# Fitting a nanobody to a DUF2124 protein

An acidic surface with hydrophobic patches poses a chemical problem: a binder must cover the nonpolar groups without stranding carboxylates away from water. Here that surface belongs to a DUF2124 domain-containing protein from Methanobrevibacter, and the binder is a nanobody.

Target: MEDVSEFKGINGQLVSFKNEVEGADKITFIGSPGVCTPFAELLSYAVRNKENHFIPLLDIDDAHQFEFKPYGMVLKDEVSNPRDADVVVLLGGLTMPKYEVAFDDLNALIGDVLKEDGKIVGVCFMDMFAKAGWLDKVDFDSVIDASILGVVKK

Starting nanobody: QVQLVESGGGLVQPGGSLRLSCAASGFSISTYNMGWFRQDPGKEREFVAALQITEDETAYADSVKGRFTISRDNAKNTLYLQMNNPKPEDTAVYYCARMGLLSDWISAESVKYWGQGTQVTVSS

Folding the sequences together gives this model.
Amino acid sequence: MEDVSEFKGINGQLVSFKNEVEGADKITFIGSPGVCTPFAELLSYAVRNKENHFIPLLDIDDAHQFEFKPYGMVLKDEVSNPRDADVVVLLGGLTMPKYEVAFDDLNALIGDVLKEDGKIVGVCFMDMFAKAGWLDKVDFDSVIDASILGVVKK
Amino acid sequence: QVQLVESGGGLVQPGGSLRLSCAASGFSISTYNMGWFRQDPGKEREFVAALQITEDETAYADSVKGRFTISRDNAKNTLYLQMNNPKPEDTAVYYCARMGLLSDWISAESVKYWGQGTQVTVSS
Repeated sequence: MEDVSEFKGINGQLVSFKNEVEGADKITFIGSPGVCTPFAELLSYAVRNKENHFIPLLDIDDAHQFEFKPYGMVLKDEVSNPRDADVVVLLGGLTMPKYEVAFDDLNALIGDVLKEDGKIVGVCFMDMFAKAGWLDKVDFDSVIDASILGVVKK
Repeated sequence: QVQLVESGGGLVQPGGSLRLSCAASGFSISTYNMGWFRQDPGKEREFVAALQITEDETAYADSVKGRFTISRDNAKNTLYLQMNNPKPEDTAVYYCARMGLLSDWISAESVKYWGQGTQVTVSS
């Protein structure tokens, strides 16, 4: 995959995400509970007019829909149907070695969730998908990768 | 197809030890919360122990805390319950469970798949 555009800051990341999912009505996020959930909340907030679902790791039967509240996006208590998504968003926390995600299982899940002609979008930090070897194993349409470089001032 | 098969149940004396195993197939336990529940005849299944995958945390019912240990071996796709110093009140059918990741992970209501159960009898 080649770099096609550049962005700065959280707002730049959200604008890039909005552009990658512009035509979609239904988005299903797949990520690690806890680690990825706040990030999915931020991304879903940017597209809160769309239908947003979250699948924890590979458990399609434990999907929950995001709901907009005055204080932000939250997951509803009830299980939701994440299938027939226009876009599947894979979050970088899935690549953590402790999960030992098998590509056959992941690709089967994506096939079950994603509509025919749907898009696969990756969102990660610090090149996590490339470092884990996922770019050769998952048919990403795009990957939004961010690096964070900051300072502590005193 | 998801399957959970418990083994290692049987008769044990108070103060002894017993190790239950749960062989999982059709999925990898490395990506799911897993737990143990138990049931007396005519009662609801009660929580015994659970392992949360995202933070590598464990939870135990107060009645077994300090005596029982939940663990797993991802290479063997197997969950364990080490039962030390069992008491007569620990007599029950023990069930392996695949639990929800976003739901309450120590509640029987959040269990998606159950094993067939294995009987543990602690002699009085």

Numbering is sequential along each chain, not by an antibody scheme. All structures and effects on binding come from computation, not experiment. Each mutant is built on and compared with the template, the best design so far.

## G100H and K112N

In the binder's CDR3, Gly100 grazes target Asp62, while Lys112 salt-bridges to it and hydrogen-bonds to the neighbouring Asp61 backbone. The mutant ranks far lower and has no reliable pose. Lost positive charge could be responsible, but so could the added ring.

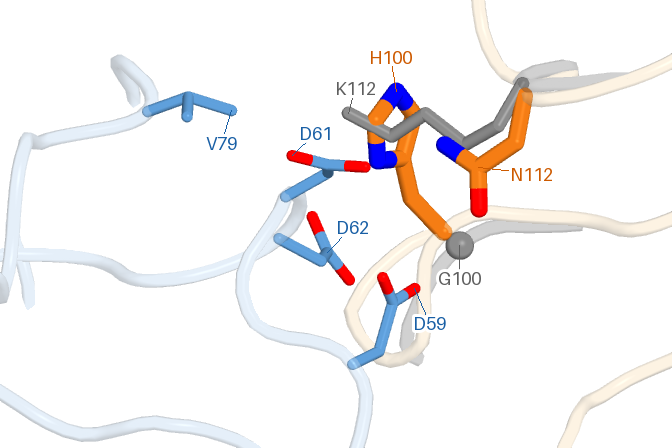
K112N and G100H laid onto the earlier pose near target Asp61 and Asp62, with old side chains gray, new ones orange and target residues blue. These views use one predicted model apiece and draw its polar contacts as dashes; the discussion ignores those that don't recur across predictions.

## D56W and L102I

Binder Asp56 brushes target Lys98, and Leu102 rests on a target patch of Pro33, Phe54, Pro56 and His64. Predicted affinity is lower, and the placement becomes uncertain. Isoleucine's earlier branching may fit the patch poorly, or tryptophan may be too bulky.

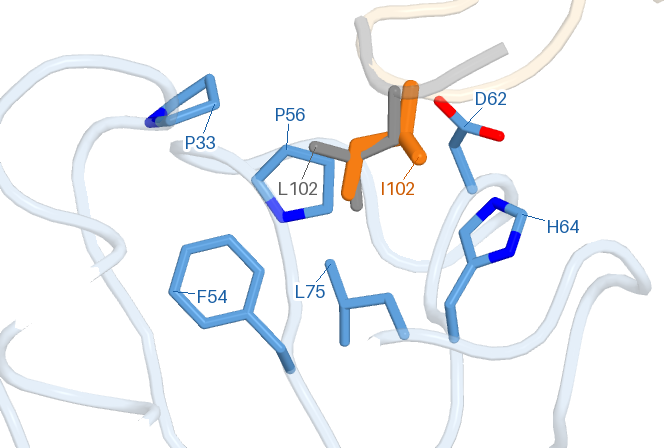
L102I beside target Pro33, Phe54, Pro56 and His64.

## I53V, T54V, L101T and K112R

In the binder, Ile53 touches target Leu57 and Tyr99, Thr54 touches Pro33 and Lys98, Leu101 lies on Pro56 and Leu57, and Lys112 pairs with Asp62. This mutant ranks higher and becomes the template.

Both valines preserve the old contacts, and arginine keeps the salt bridge. Thr101 gives up target Leu57 and hydrogen-bonds to Asp59, which loses its bridge to binder Arg98. A hydroxyl suits a carboxylate, but no swap can be credited individually.

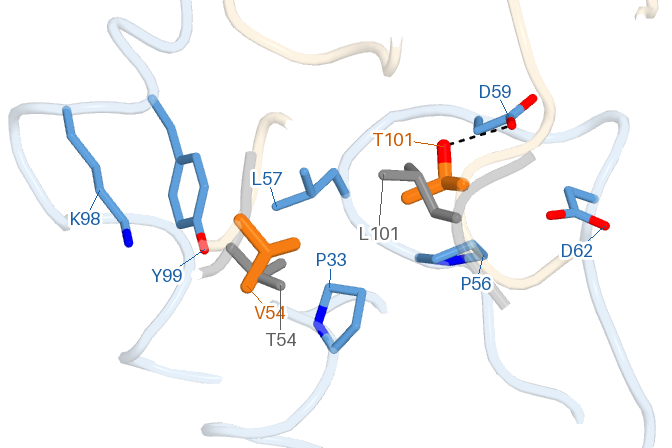
L101T and T54V near target Pro33, Pro56, Asp59 and Lys98.

## T31P and Y32F

In CDR1, Thr31 leans on target Tyr99, while Tyr32 contacts Asp59 and hydrogen-bonds to the Leu58 backbone. The pair is predicted to be helpful and is carried forward. Both new residues pack against Leu58, and binder Ser30 gains contact with target Glu100. Better nonpolar packing may outweigh the lost hydrogen bond.

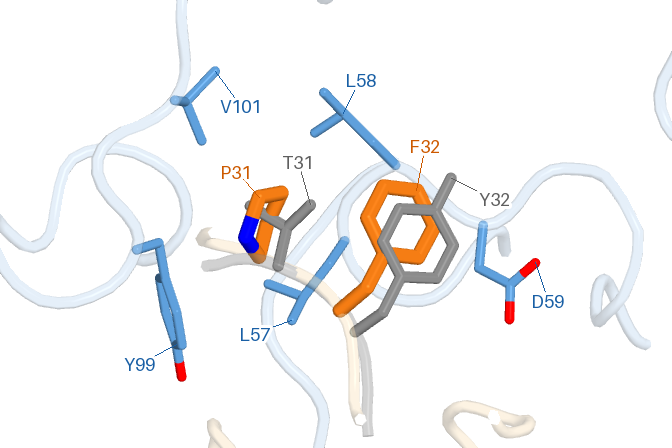
T31P and Y32F beside target Leu58, Asp59 and Tyr99.

## S28A and V53Y

Binder Ser28 hydrogen-bonds to target Asp105, and Val53 sits against target Tyr99. Predicted affinity is far lower, with no dependable binding geometry. Alanine cannot make that bond, and tyrosine may crowd a space where valine and isoleucine fit.

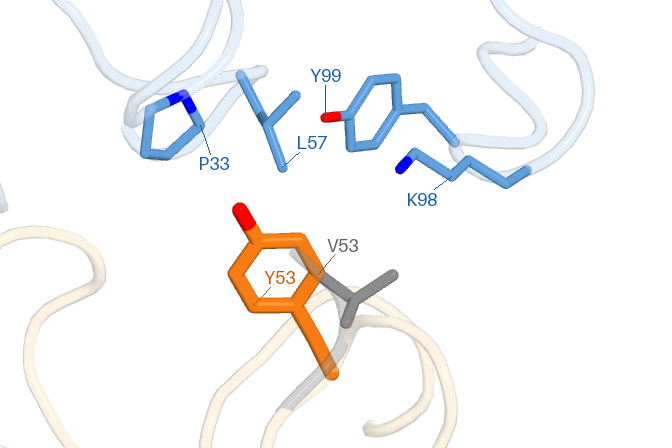
V53Y near target Leu57 and Tyr99.

## F32H and L102G

The binder's Phe32 covers target Leu58 and Asp59, and Leu102 fills the patch around Phe54. Together the swaps rank lower. His32 retains only Leu58, while Gly102 keeps just its backbone bond to target Asp62. Emptying the patch is a likely cost.

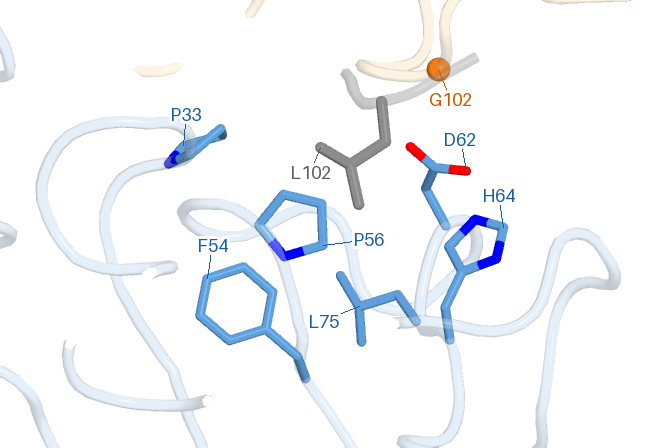
L102G at target Pro33, Phe54, Pro56 and His64.

## G100K

Binder Gly100 only skims target Asp59 and Asp62. Lysine is predicted to be harmless, and the template stays. It packs on Asp62, and binder Arg98 and Arg112 gain salt bridges, but Ser103 loses its bonds to Asp62. These shifts may cancel.

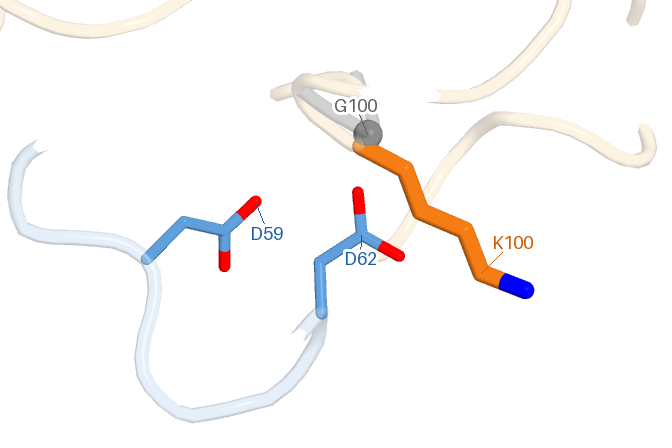
G100K beside target Asp59 and Asp62.

## S28D, S30I, V54L and S103E

Binder serines 28, 30 and 103 hydrogen-bond to target Asp105, the Tyr99–Glu100 backbone and Asp62, respectively, while Val54 touches Pro33. The combination is predicted to be very harmful, and no convincing complex emerges. Placing new carboxylates beside target aspartates probably causes repulsion, though the larger hydrophobic residues may contribute.

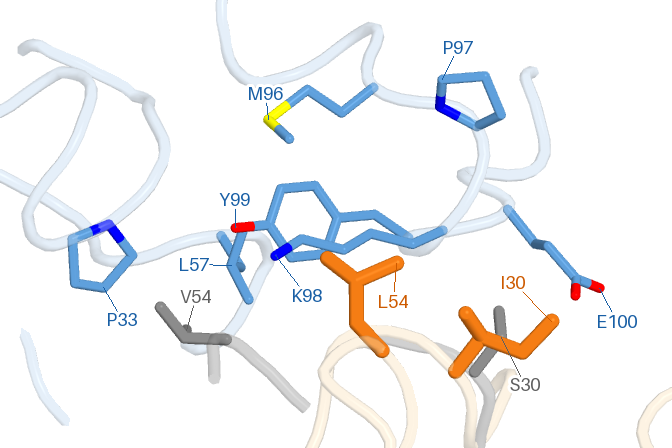
V54L and S30I laid onto the earlier pose near target Pro33, Lys98, Tyr99 and Glu100.

## S28N, S30V, S103A and R112Q

The same serines, with the same bonds, change alongside binder Arg112, which contacts target Asp61. The result ranks below the template. None of the serine replacements keeps its hydrogen bonds, although Val30 still packs on target Glu100 and Gln112 bonds to Asp59. The lost polar contacts plausibly explain the drop.

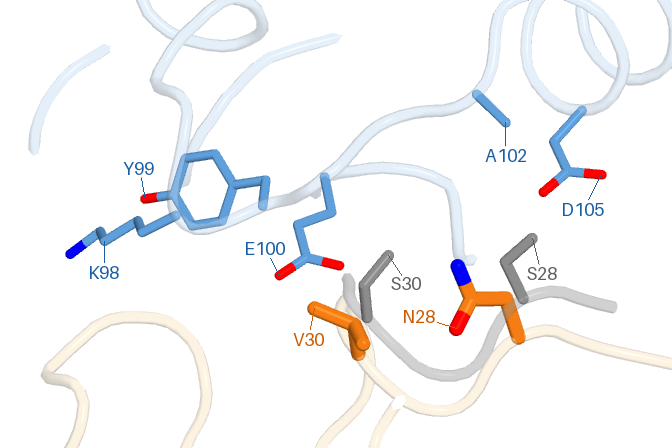
S30V and S28N near target Tyr99, Glu100 and Asp105.

## F32L, T101A and S103K

Binder Phe32 and Thr101 both touch target Asp59, and Ser103 bonds to Asp62. This mutant ranks far lower, and its position on the target is unresolved. Shrinking the side chains around Asp59 may remove support that a nearby lysine cannot replace.

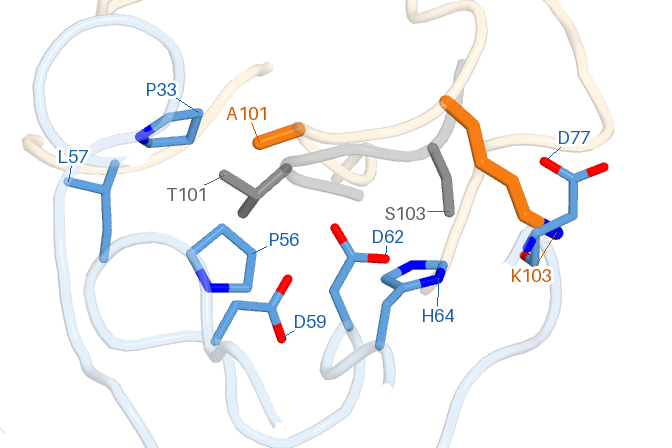
T101A and S103K near target Pro56, Asp59 and Asp62.

## E55R

Glu55, in CDR2, has no lasting contact with the target. Predicted affinity is higher with arginine, which joins the template. It makes no lasting contact either, so contacts do not explain the gain. Longer-range attraction to the acidic target is one possibility.

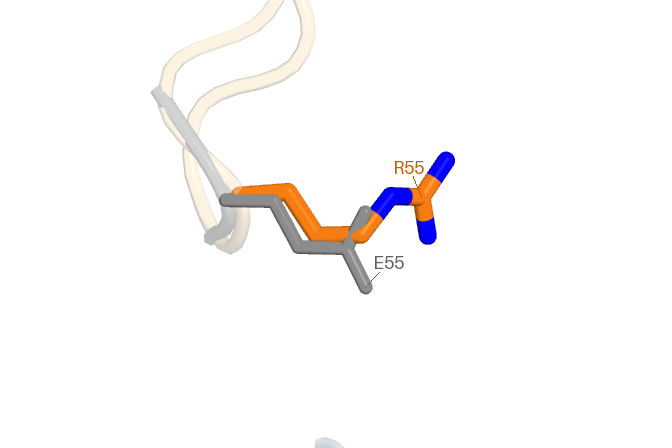
E55R, with no target residue close enough to draw.

## S103G

Binder Ser103 holds target Asp62 through both backbone and side chain. The ranking hardly moves, and serine stays. Glycine only grazes Asp62, suggesting that these bonds are dispensable, perhaps because water serves the carboxylate about as well.

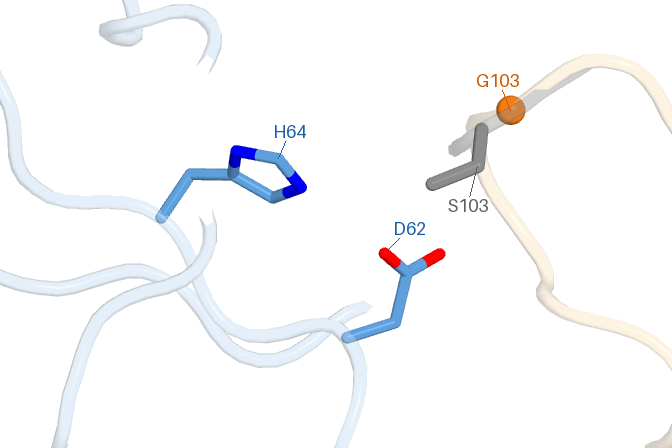
S103G beside target Asp62 and His64.

## Q52D, M99L and D104P

Binder Gln52 and Asp104 make no persistent target contacts, and Met99 brushes target Asp59. The mutant ranks higher and becomes the template. Contacts are essentially unchanged and offer no explanation. Proline might stiffen CDR3, but its effect is not isolated.

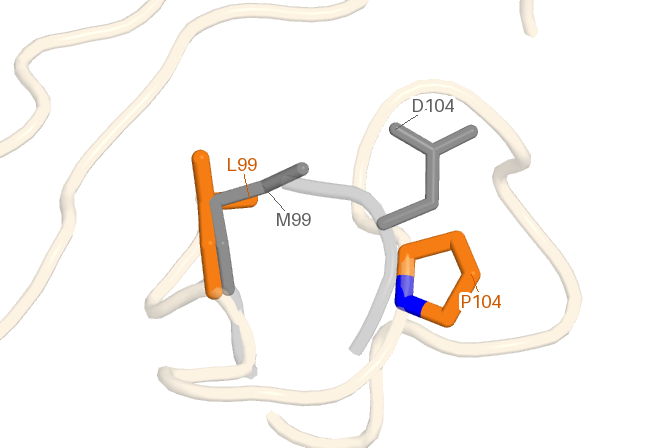
M99L and D104P, with no target residue close enough to draw.

## F32Y, R98V, G100P and Y113T

Binder Arg98 now salt-bridges to target Asp61, which Tyr113 also hydrogen-bonds. Phe32 packs on target Leu58 and Asp59, and Gly100 skims Asp59 and Asp62. The swaps are predicted to be harmful. Tyr32 regains its bond to Leu58 and Pro100 stays marginal, but Val98 and Thr113 both let go of Asp61, a likely source of the loss.

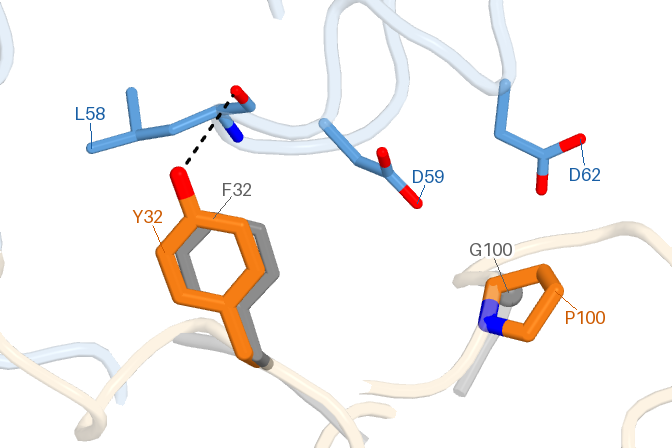
F32Y and G100P near target Leu58, Asp59 and Asp62.

## S30D and D56G

Binder Ser30 bonds to the backbone of target Tyr99 and Glu100, and binder Asp56 now pairs with target Lys98. Predicted affinity is much lower, without a trustworthy pose. Aspartate may be repelled by Glu100, and glycine cannot form the salt bridge.

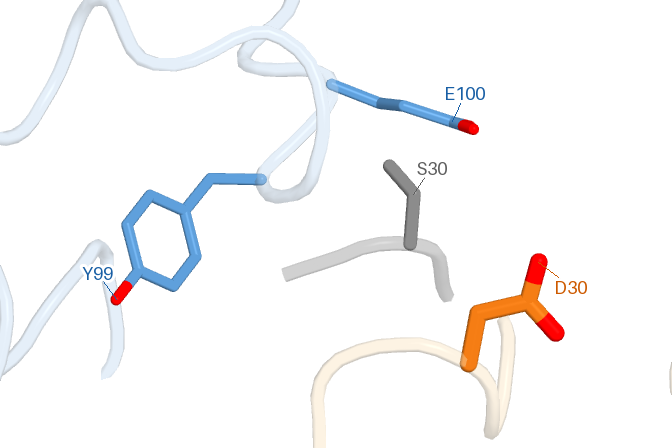
S30D beside target Tyr99 and Glu100.

## T101Y, L102N and Y113R

Binder Thr101 bonds to target Asp59, Leu102 occupies the hydrophobic patch, and Tyr113 bonds to Asp61. The trio ranks lower. Tyr101 spreads over more of the target and Arg113 salt-bridges to Asp61, but Asn102 touches only His64, through a hydrogen bond. As with glycine, abandoning the patch may outweigh gains elsewhere.

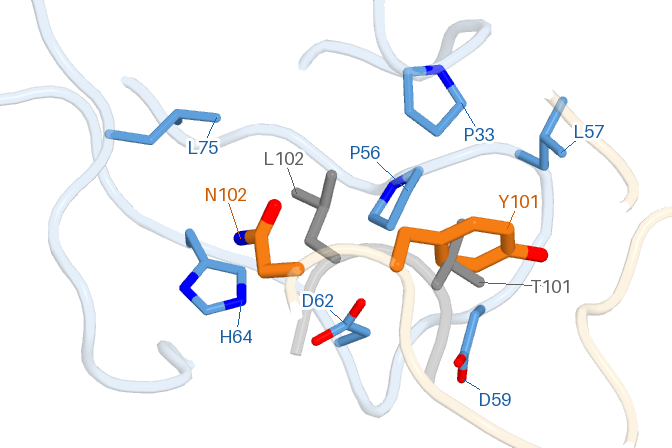
T101Y and L102N near target Pro33, Pro56, Leu57 and His64.

## S28T and T101L

Binder Ser28 and Thr101 hydrogen-bond to target Asp105 and Asp59, respectively. Predicted affinity is about the same, so the template stands. Thr28 preserves its bond. Leu101 returns to target Leu57, and binder Arg98 again pairs with Asp59, so the two arrangements seem roughly interchangeable.

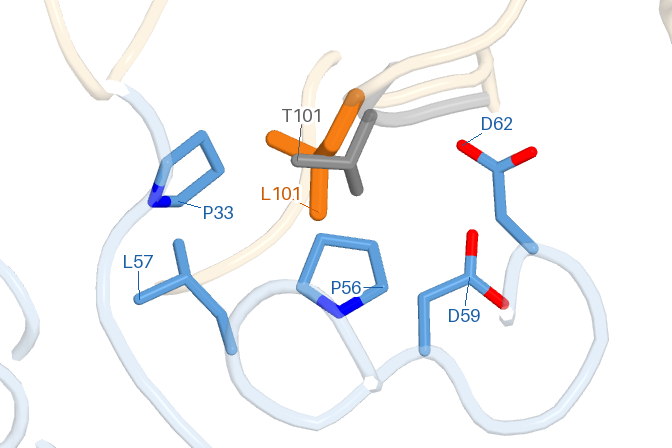
T101L near target Pro56, Leu57 and Asp59.

## What this target wants

The best design is the template reached with Q52D, M99L and D104P. It also carries T31P, Y32F, I53V, T54V, E55R, L101T and K112R. It ranks far above the start, with a confidently modelled interface.

Final nanobody: QVQLVESGGGLVQPGGSLRLSCAASGFSISPFNMGWFRQDPGKEREFVAALDVVRDETAYADSVKGRFTISRDNAKNTLYLQMNNPKPEDTAVYYCARLGTLSPWISAESVRYWGQGTQVTVSS

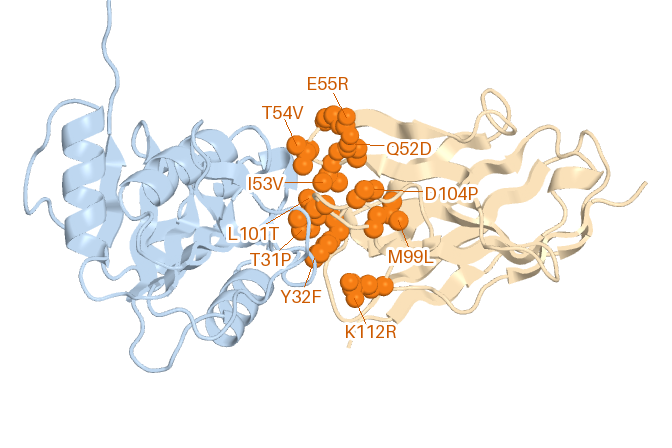
The final complex, with the target pale blue, the binder pale orange and changed side chains as orange spheres.

The predictions favor leucine at binder position 102, covering target Pro33, Phe54, Pro56 and His64, with backbone bonds from this part of CDR3 to Asp62. They favor nonpolar Pro31 and Phe32 against target Leu58, compact Val54 against Pro33, and threonine or leucine at 101.

Among the polar contacts, they favor small hydroxyl residues at binder positions 28 and 30, facing target Asp105 and the Tyr99–Glu100 backbone. Binder Asp56 complements target Lys98, while binder Arg98 and Tyr113 hold Asp61. Arginine is preferred to glutamate at 55 despite making no steady contact, and positions 100 and 103 have some latitude.

The predictions argue against acids at 28, 30 or 103, large rings at 53 or 56, and removing the nonpolar side chain at 102. Because those swaps all come in combinations, each warning remains an inference.